# Mutations in a minibinder against a DUF4397 domain-containing protein

The target was a DUF4397 domain-containing protein from Haloarculaceae.

Target sequence: MADSTLLRIGHCCPDAPNVDVSVDGTTRFEEVEYATLSDYATVDSGDHEVAIAPAGSVATVVETTVTLSPDAAYTVLATGLITDIEATALRDDSSEIPPNVAHVRLVHTSPDAPSISLDVGETSSVAEAVDFREASEYRPVEAGTYDLSFRPTDRGRVDFELDGITFDGGTAYSAIALGQLEAGTFAAVVEADAVELVAPEE

Starting binder sequence: QSLAYLLSKFFRKFKRGEPSEEDIEEVKKLIEEELKKLYESGKITKEEYEKRLKRLEIFIEAYKNAYKKYQAKKNQ

All structures and outcomes described here were computed, and none has been confirmed by experiment.

## Helix 3 and its neighbors

The first variant, F59K, had far weaker predicted binding than the starting design. In binder helix 3, Phe59 had packed against target Ala16, Pro17, Pro54, Val61, Ile82 and Ile85. Lysine yielded no reliable pose, probably because a flexible, charged chain suited this nonpolar pocket poorly. The starting design remained the baseline.

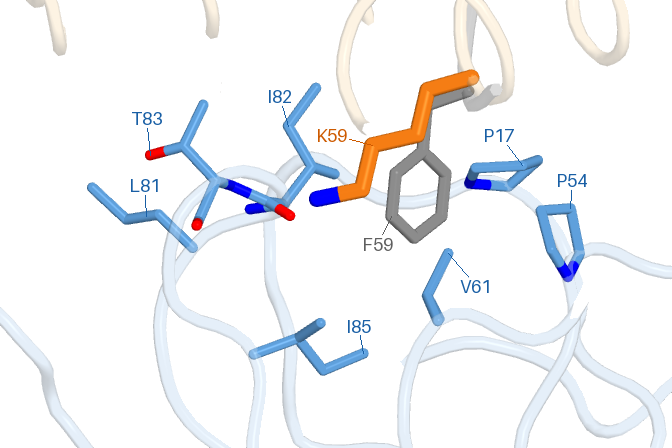
F59K overlaid on the earlier pose near target Pro17, Pro54, Val61 and Ile82, with the old side chain gray, the new one orange and target residues blue. In every panel, a dashed line is a polar contact in that particular model; a bond that most other predictions lack is treated as absent in the text.

Combining F11T, R55K and Y63V strengthened predicted binding. In helix 1, Thr11 kept phenylalanine's contact with target Asp15 but not Pro14. In helix 3, Lys55 retained two of arginine's backbone hydrogen bonds, to target Val61 and Ile85, and packed against Val61 and Thr83. Val63 still met target Pro17 but lacked tyrosine's hydrogen bond to the Asp15 backbone. These contacts did not explain the gain. All three mutations entered the baseline.

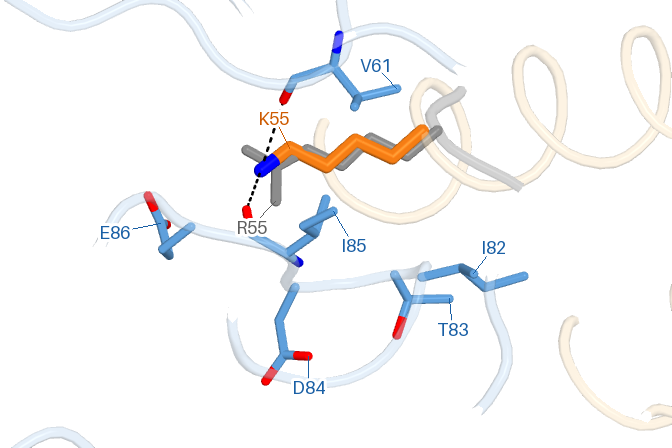
R55K beside target Val61, Thr83, Ile85 and Glu86.

## The start of helix 1

Y5Q left predicted binding about the same and was not kept. Binder Tyr5 had only grazed target Gln180, Glu182 and Ala183, and glutamine made no consistent contact. A hydrogen bond from binder Ser2 to target Glu182 also disappeared, at little apparent cost.

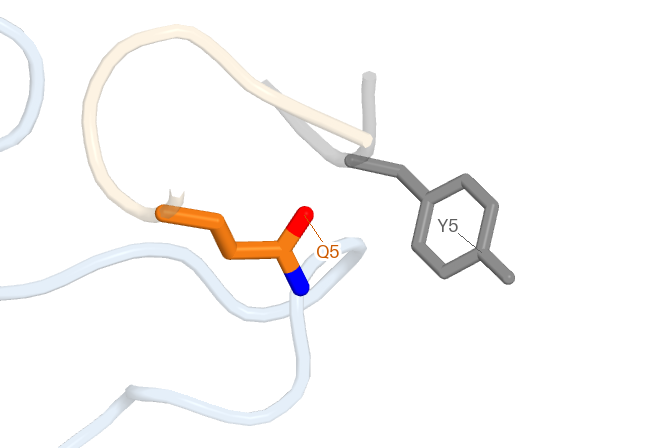
Y5Q with the old binder overlaid on the new pose and no target residue close enough to draw.

With Y5K, predicted binding again hardly moved. Lysine packed against target Glu182 and Ala183 but formed no salt bridge, which suggested that this peripheral position contributed little. The baseline kept Tyr5.

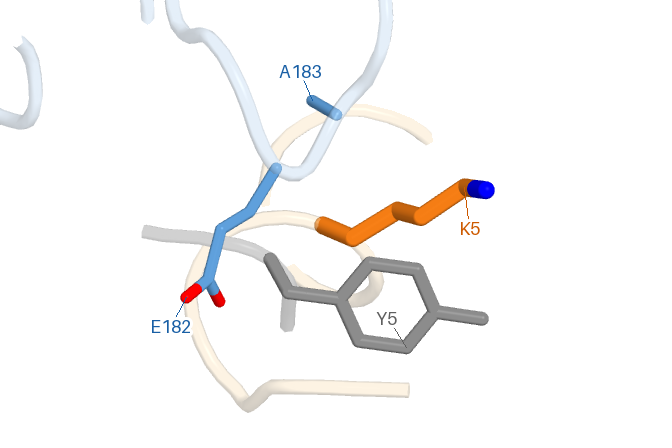
Y5K beside target Glu182 and Ala183.

## The target-facing sides of helices 1 and 3

Together, L7I, S8L and I58T made predicted binding far weaker, and the variant was discarded without a credible pose. Binder Leu7 had rested on target Asp15, Ser8 had brushed Gln180 and Ala183, and Ile58 had covered Pro54, Ala59 and Val61. A smaller, polar threonine on that nonpolar patch was a plausible cause, although the helix 1 mutations could also have been responsible.

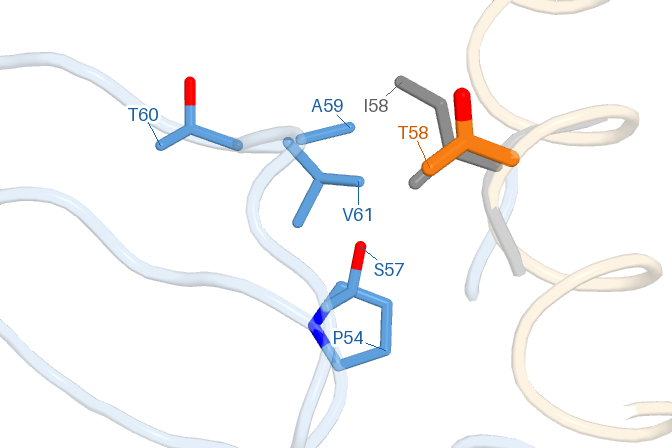
I58T overlaid on the earlier pose near target Pro54, Ala59 and Val61.

Predicted binding was also much weaker for L3D, T11S and A62I, which were rejected. Binder Leu3 had made no stable target contact, while Thr11 had met target Asp15 and Ala62 had sat against Pro54. Isoleucine may have been too bulky there, or aspartate unwelcome near an acidic target, but no dependable pose emerged and neither effect was isolated.

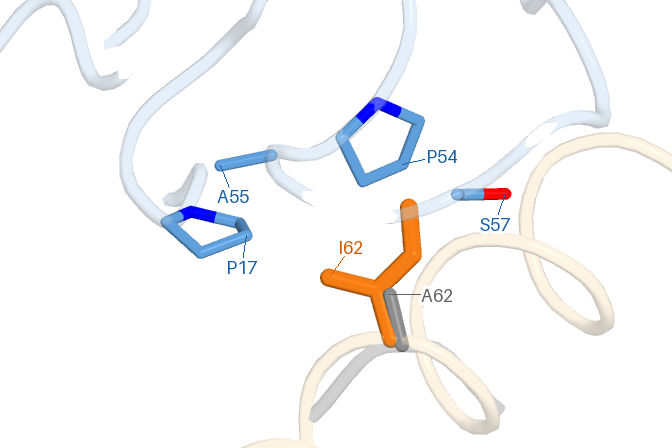
A62I overlaid on the earlier pose near target Pro17, Pro54, Ala55 and Ser57.

## Contacts around target Thr83 and Pro54

L35I, in binder helix 2, made no appreciable difference to predicted binding. Isoleucine packed against target Thr83 as leucine had, so either nonpolar shape seemed adequate. Leu35 was retained.

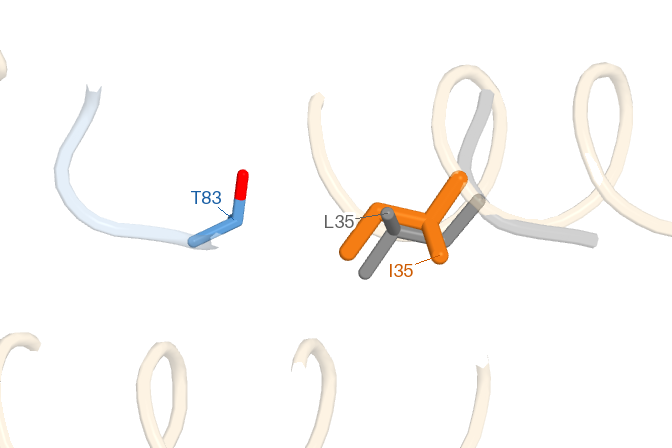
L35I beside target Thr83.

A62G weakened predicted binding and was dropped. The methyl group of binder Ala62 had packed against target Pro54, which glycine scarcely reached. The loss probably reflected both the missing contact and glycine's poor ability to support a helix.

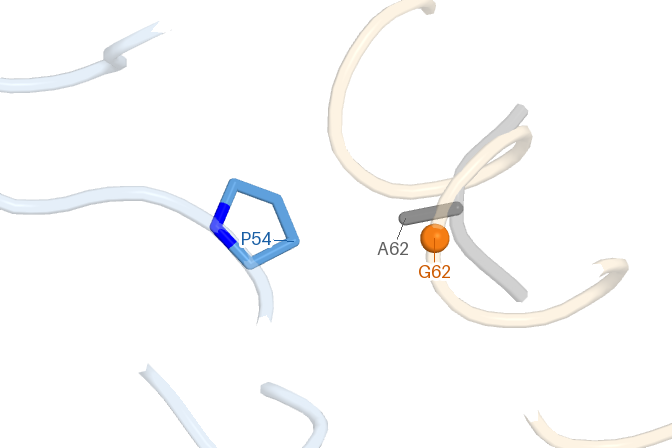
A62G beside target Pro54.

Predicted binding was essentially unchanged by L56V in helix 3. Binder Leu56 had lightly touched target Ile82 and Thr83. Valine packed against Thr83, but binder Lys55 stopped doing so, and the two changes may have offset each other. The baseline stayed as it was.

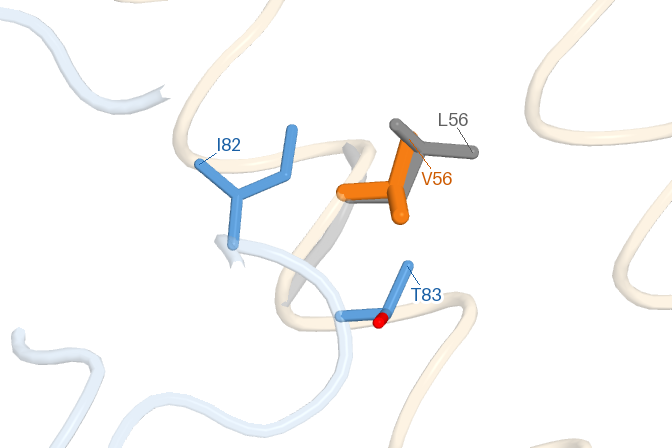
L56V beside target Ile82 and Thr83.

## The target surface around Pro17

F59Q gave far weaker predicted binding and was not adopted. The contacts of binder Phe59, spanning the pocket from target Pro17 to Ile85, gave way to no convincing pose. Because glutamine is neutral, lysine's charge was unlikely to be the whole explanation for the earlier loss. Both side chains are polar and flexible, and both lack a ring.

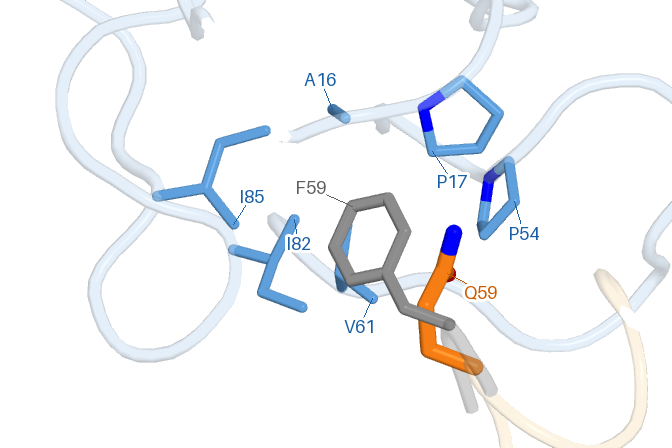
F59Q overlaid on the earlier pose among target Ala16, Pro17, Pro54, Val61, Ile82 and Ile85.

The reversion V63Y produced stronger predicted binding and became the baseline. Like valine, binder Tyr63 packed against target Pro17, but it also restored the hydrogen bond to the Asp15 backbone. That bond and the broader ring apparently outweighed the loss of two other contacts, from binder Ser2 to target Glu182 and from binder Lys55 against target Val61. The earlier triple mutant had therefore probably improved despite Y63V.

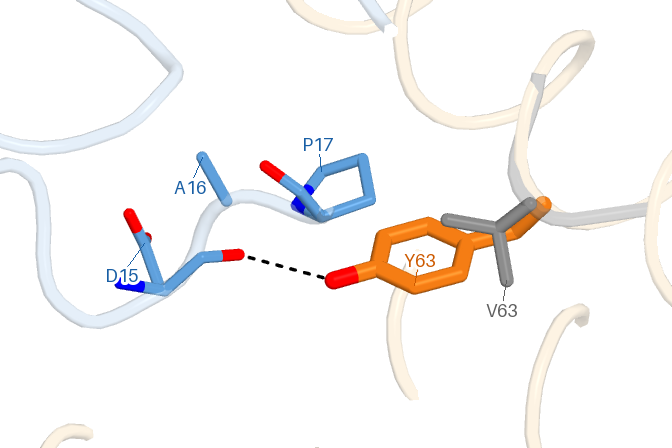
V63Y beside target Asp15, Ala16 and Pro17.

## The loop after helix 1 and the length of helix 3

Predicted binding grew stronger with P19A, which was carried forward. Neither proline nor alanine at this binder loop position made lasting contact with the target, so the contacts offered no explanation. Freeing the backbone from proline's constraint may have let the helices settle differently.

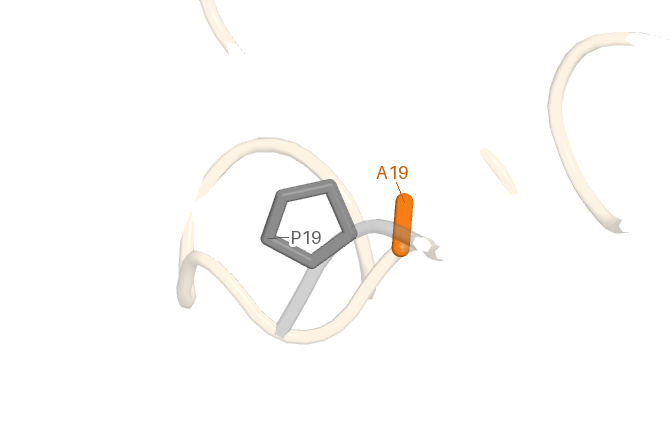
P19A, with no target residue close enough to draw.

A variant carrying K46Q, L53M, K55L and A66I, all in helix 3, showed stronger predicted binding and became the baseline. Binder positions 46 and 53 had no persistent target contact before or after. Leu55 gave up lysine's backbone hydrogen bonds to target Val61 and Ile85 and its salt bridge with Glu86, and packed against Val61 and Thr83. Ile66 reached target Pro17, which alanine had not. Added nonpolar packing was a reasonable explanation, though no single mutation could be credited.

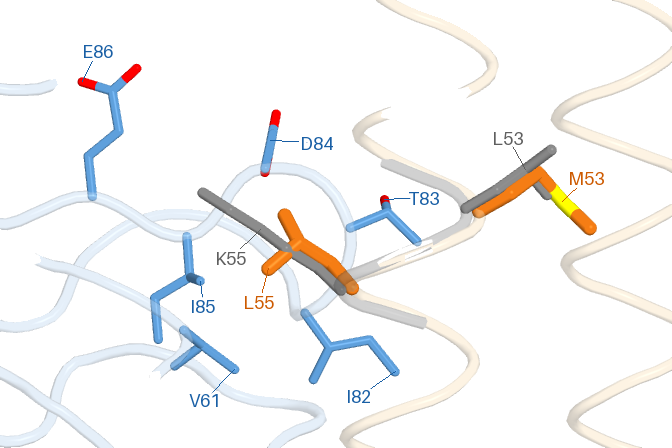
K55L and L53M near target Val61, Thr83, Ile85 and Glu86.

## Thr83, the nonpolar pocket and the helix 1 edge

R52E left predicted binding far weaker and was rejected. Glutamate packed against target Thr83 as binder Arg52 had, but at the start of the binder, Ser2 lost its hydrogen bond to the target Glu182 backbone and Ala4 lost its packing against Gln180 and Glu182. Reversing the charge near target Asp84 may have caused repulsion that shifted the binder.

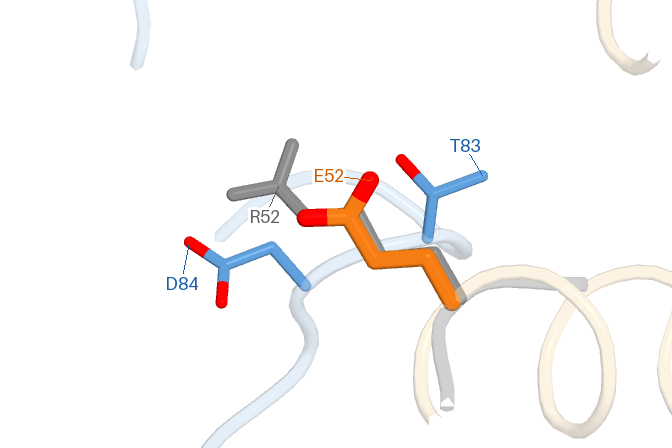
R52E beside target Thr83 and Asp84.

For Y5V, L35T, R52T and F59V together, predicted binding was far weaker, and none was kept. The binder adopted a different pose, in which its Val5 and Thr35 had no regular target contact and Thr52 left target Thr83 to hydrogen-bond with the Val58 backbone. Binder Val59 only skimmed target Ile82 and Thr83. Losing both the ring and the arginine was a likely cause, but their shares could not be separated.

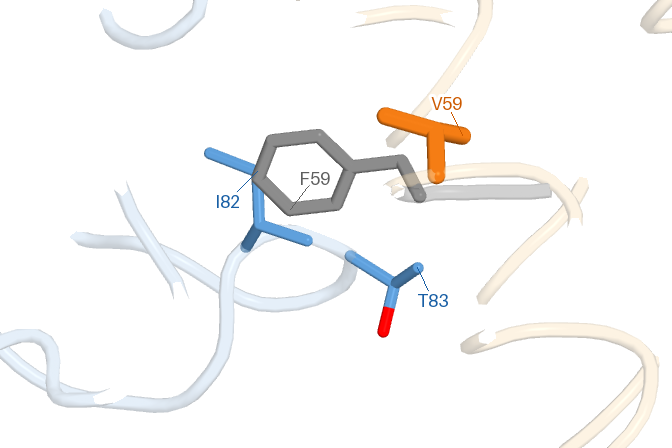
F59V near target Ile82 and Thr83, with the old binder overlaid on the new pose.

The combination of Y5E, L7F, T11L and F59H held predicted binding near the baseline and did not replace it. Binder Glu5 remained marginal, Phe7 packed against target Asp15 and Ile82, and Leu11 only brushed Pro14 and Asp15. His59 lost phenylalanine's contacts with target Ala16, Pro17 and Ile85, but kept Pro54, Val61 and Ile82 and hydrogen-bonded to the Ile82 backbone. Binder Asn65 also gained packing and a backbone hydrogen bond with target Gly56. A polar ring thus seemed tolerable in the pocket, although the other new contacts may have compensated for it.

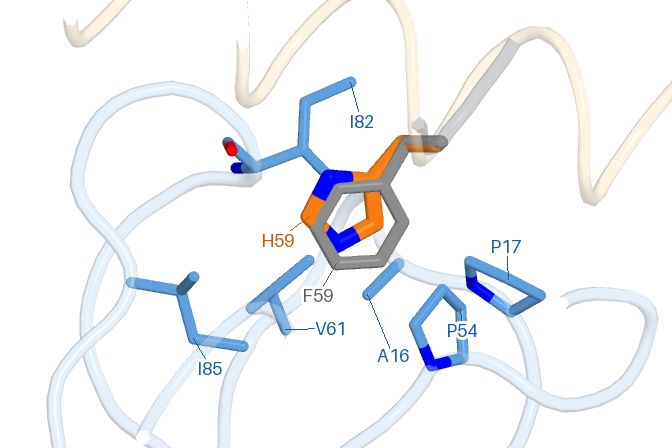
F59H among target Ala16, Pro17, Pro54, Val61, Ile82 and Ile85.

S8H had no clear effect on predicted binding and was not retained. Histidine packed against target Ala183 and Thr185, which binder Ser8 had hardly touched. As at position 5, extra contact along this edge appeared to add little.

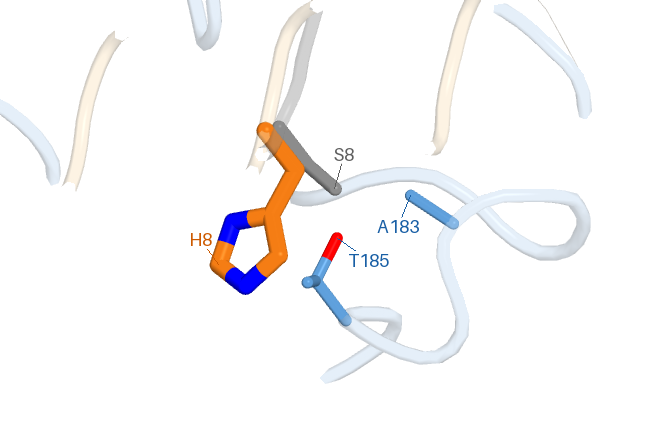
S8H beside target Ala183 and Thr185.

## The resulting design and the target's preferences

The best design was the baseline established by K46Q, L53M, K55L and A66I. It differed from the start by F11T, P19A, K46Q, L53M, R55L and A66I, and had far stronger predicted binding and a confidently modelled interface.

Final binder sequence: QSLAYLLSKFTRKFKRGEASEEDIEEVKKLIEEELKKLYESGKITQEEYEKRMKLLEIFIEAYKNIYKKYQAKKNQ

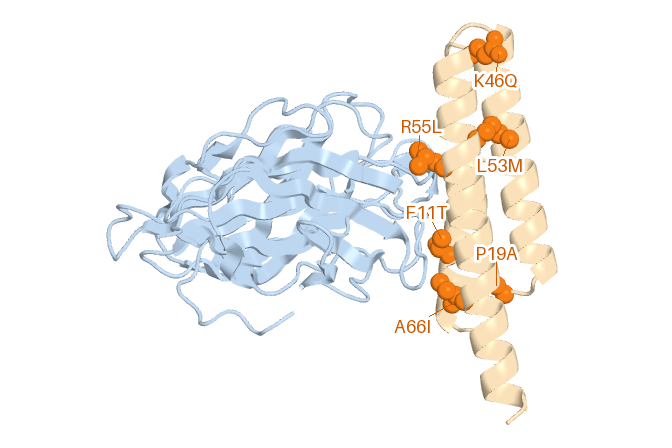
The final complex, with the target pale blue, the binder pale orange and side chains that differ from the start shown as orange spheres.

The predictions favored an interface carried by binder helix 3, with a ring at position 59 in the pocket lined by target Ala16, Pro17, Pro54, Val61, Ile82 and Ile85. Phenylalanine served well, and histidine was tolerated alongside other mutations. Tyrosine was preferred to valine at position 63, where it reached both target Pro17 and the Asp15 backbone. Alanine suited position 62 against target Pro54, and arginine suited position 52 near target Thr83 and Asp84. Nonpolar Leu55, Ile58 and Ile66 completed the binder's surface, though none was tested alone. Away from the interface, alanine was favored over proline at position 19.

Binder positions 5, 8, 35 and 56 accepted the single mutations tried without benefit. The predictions argued against lysine or glutamine at 59, glutamate at 52 and glycine at 62. Threonine at 58, isoleucine at 62 and valine at 59 also warranted caution, though each appeared only in a combination with much weaker predicted binding.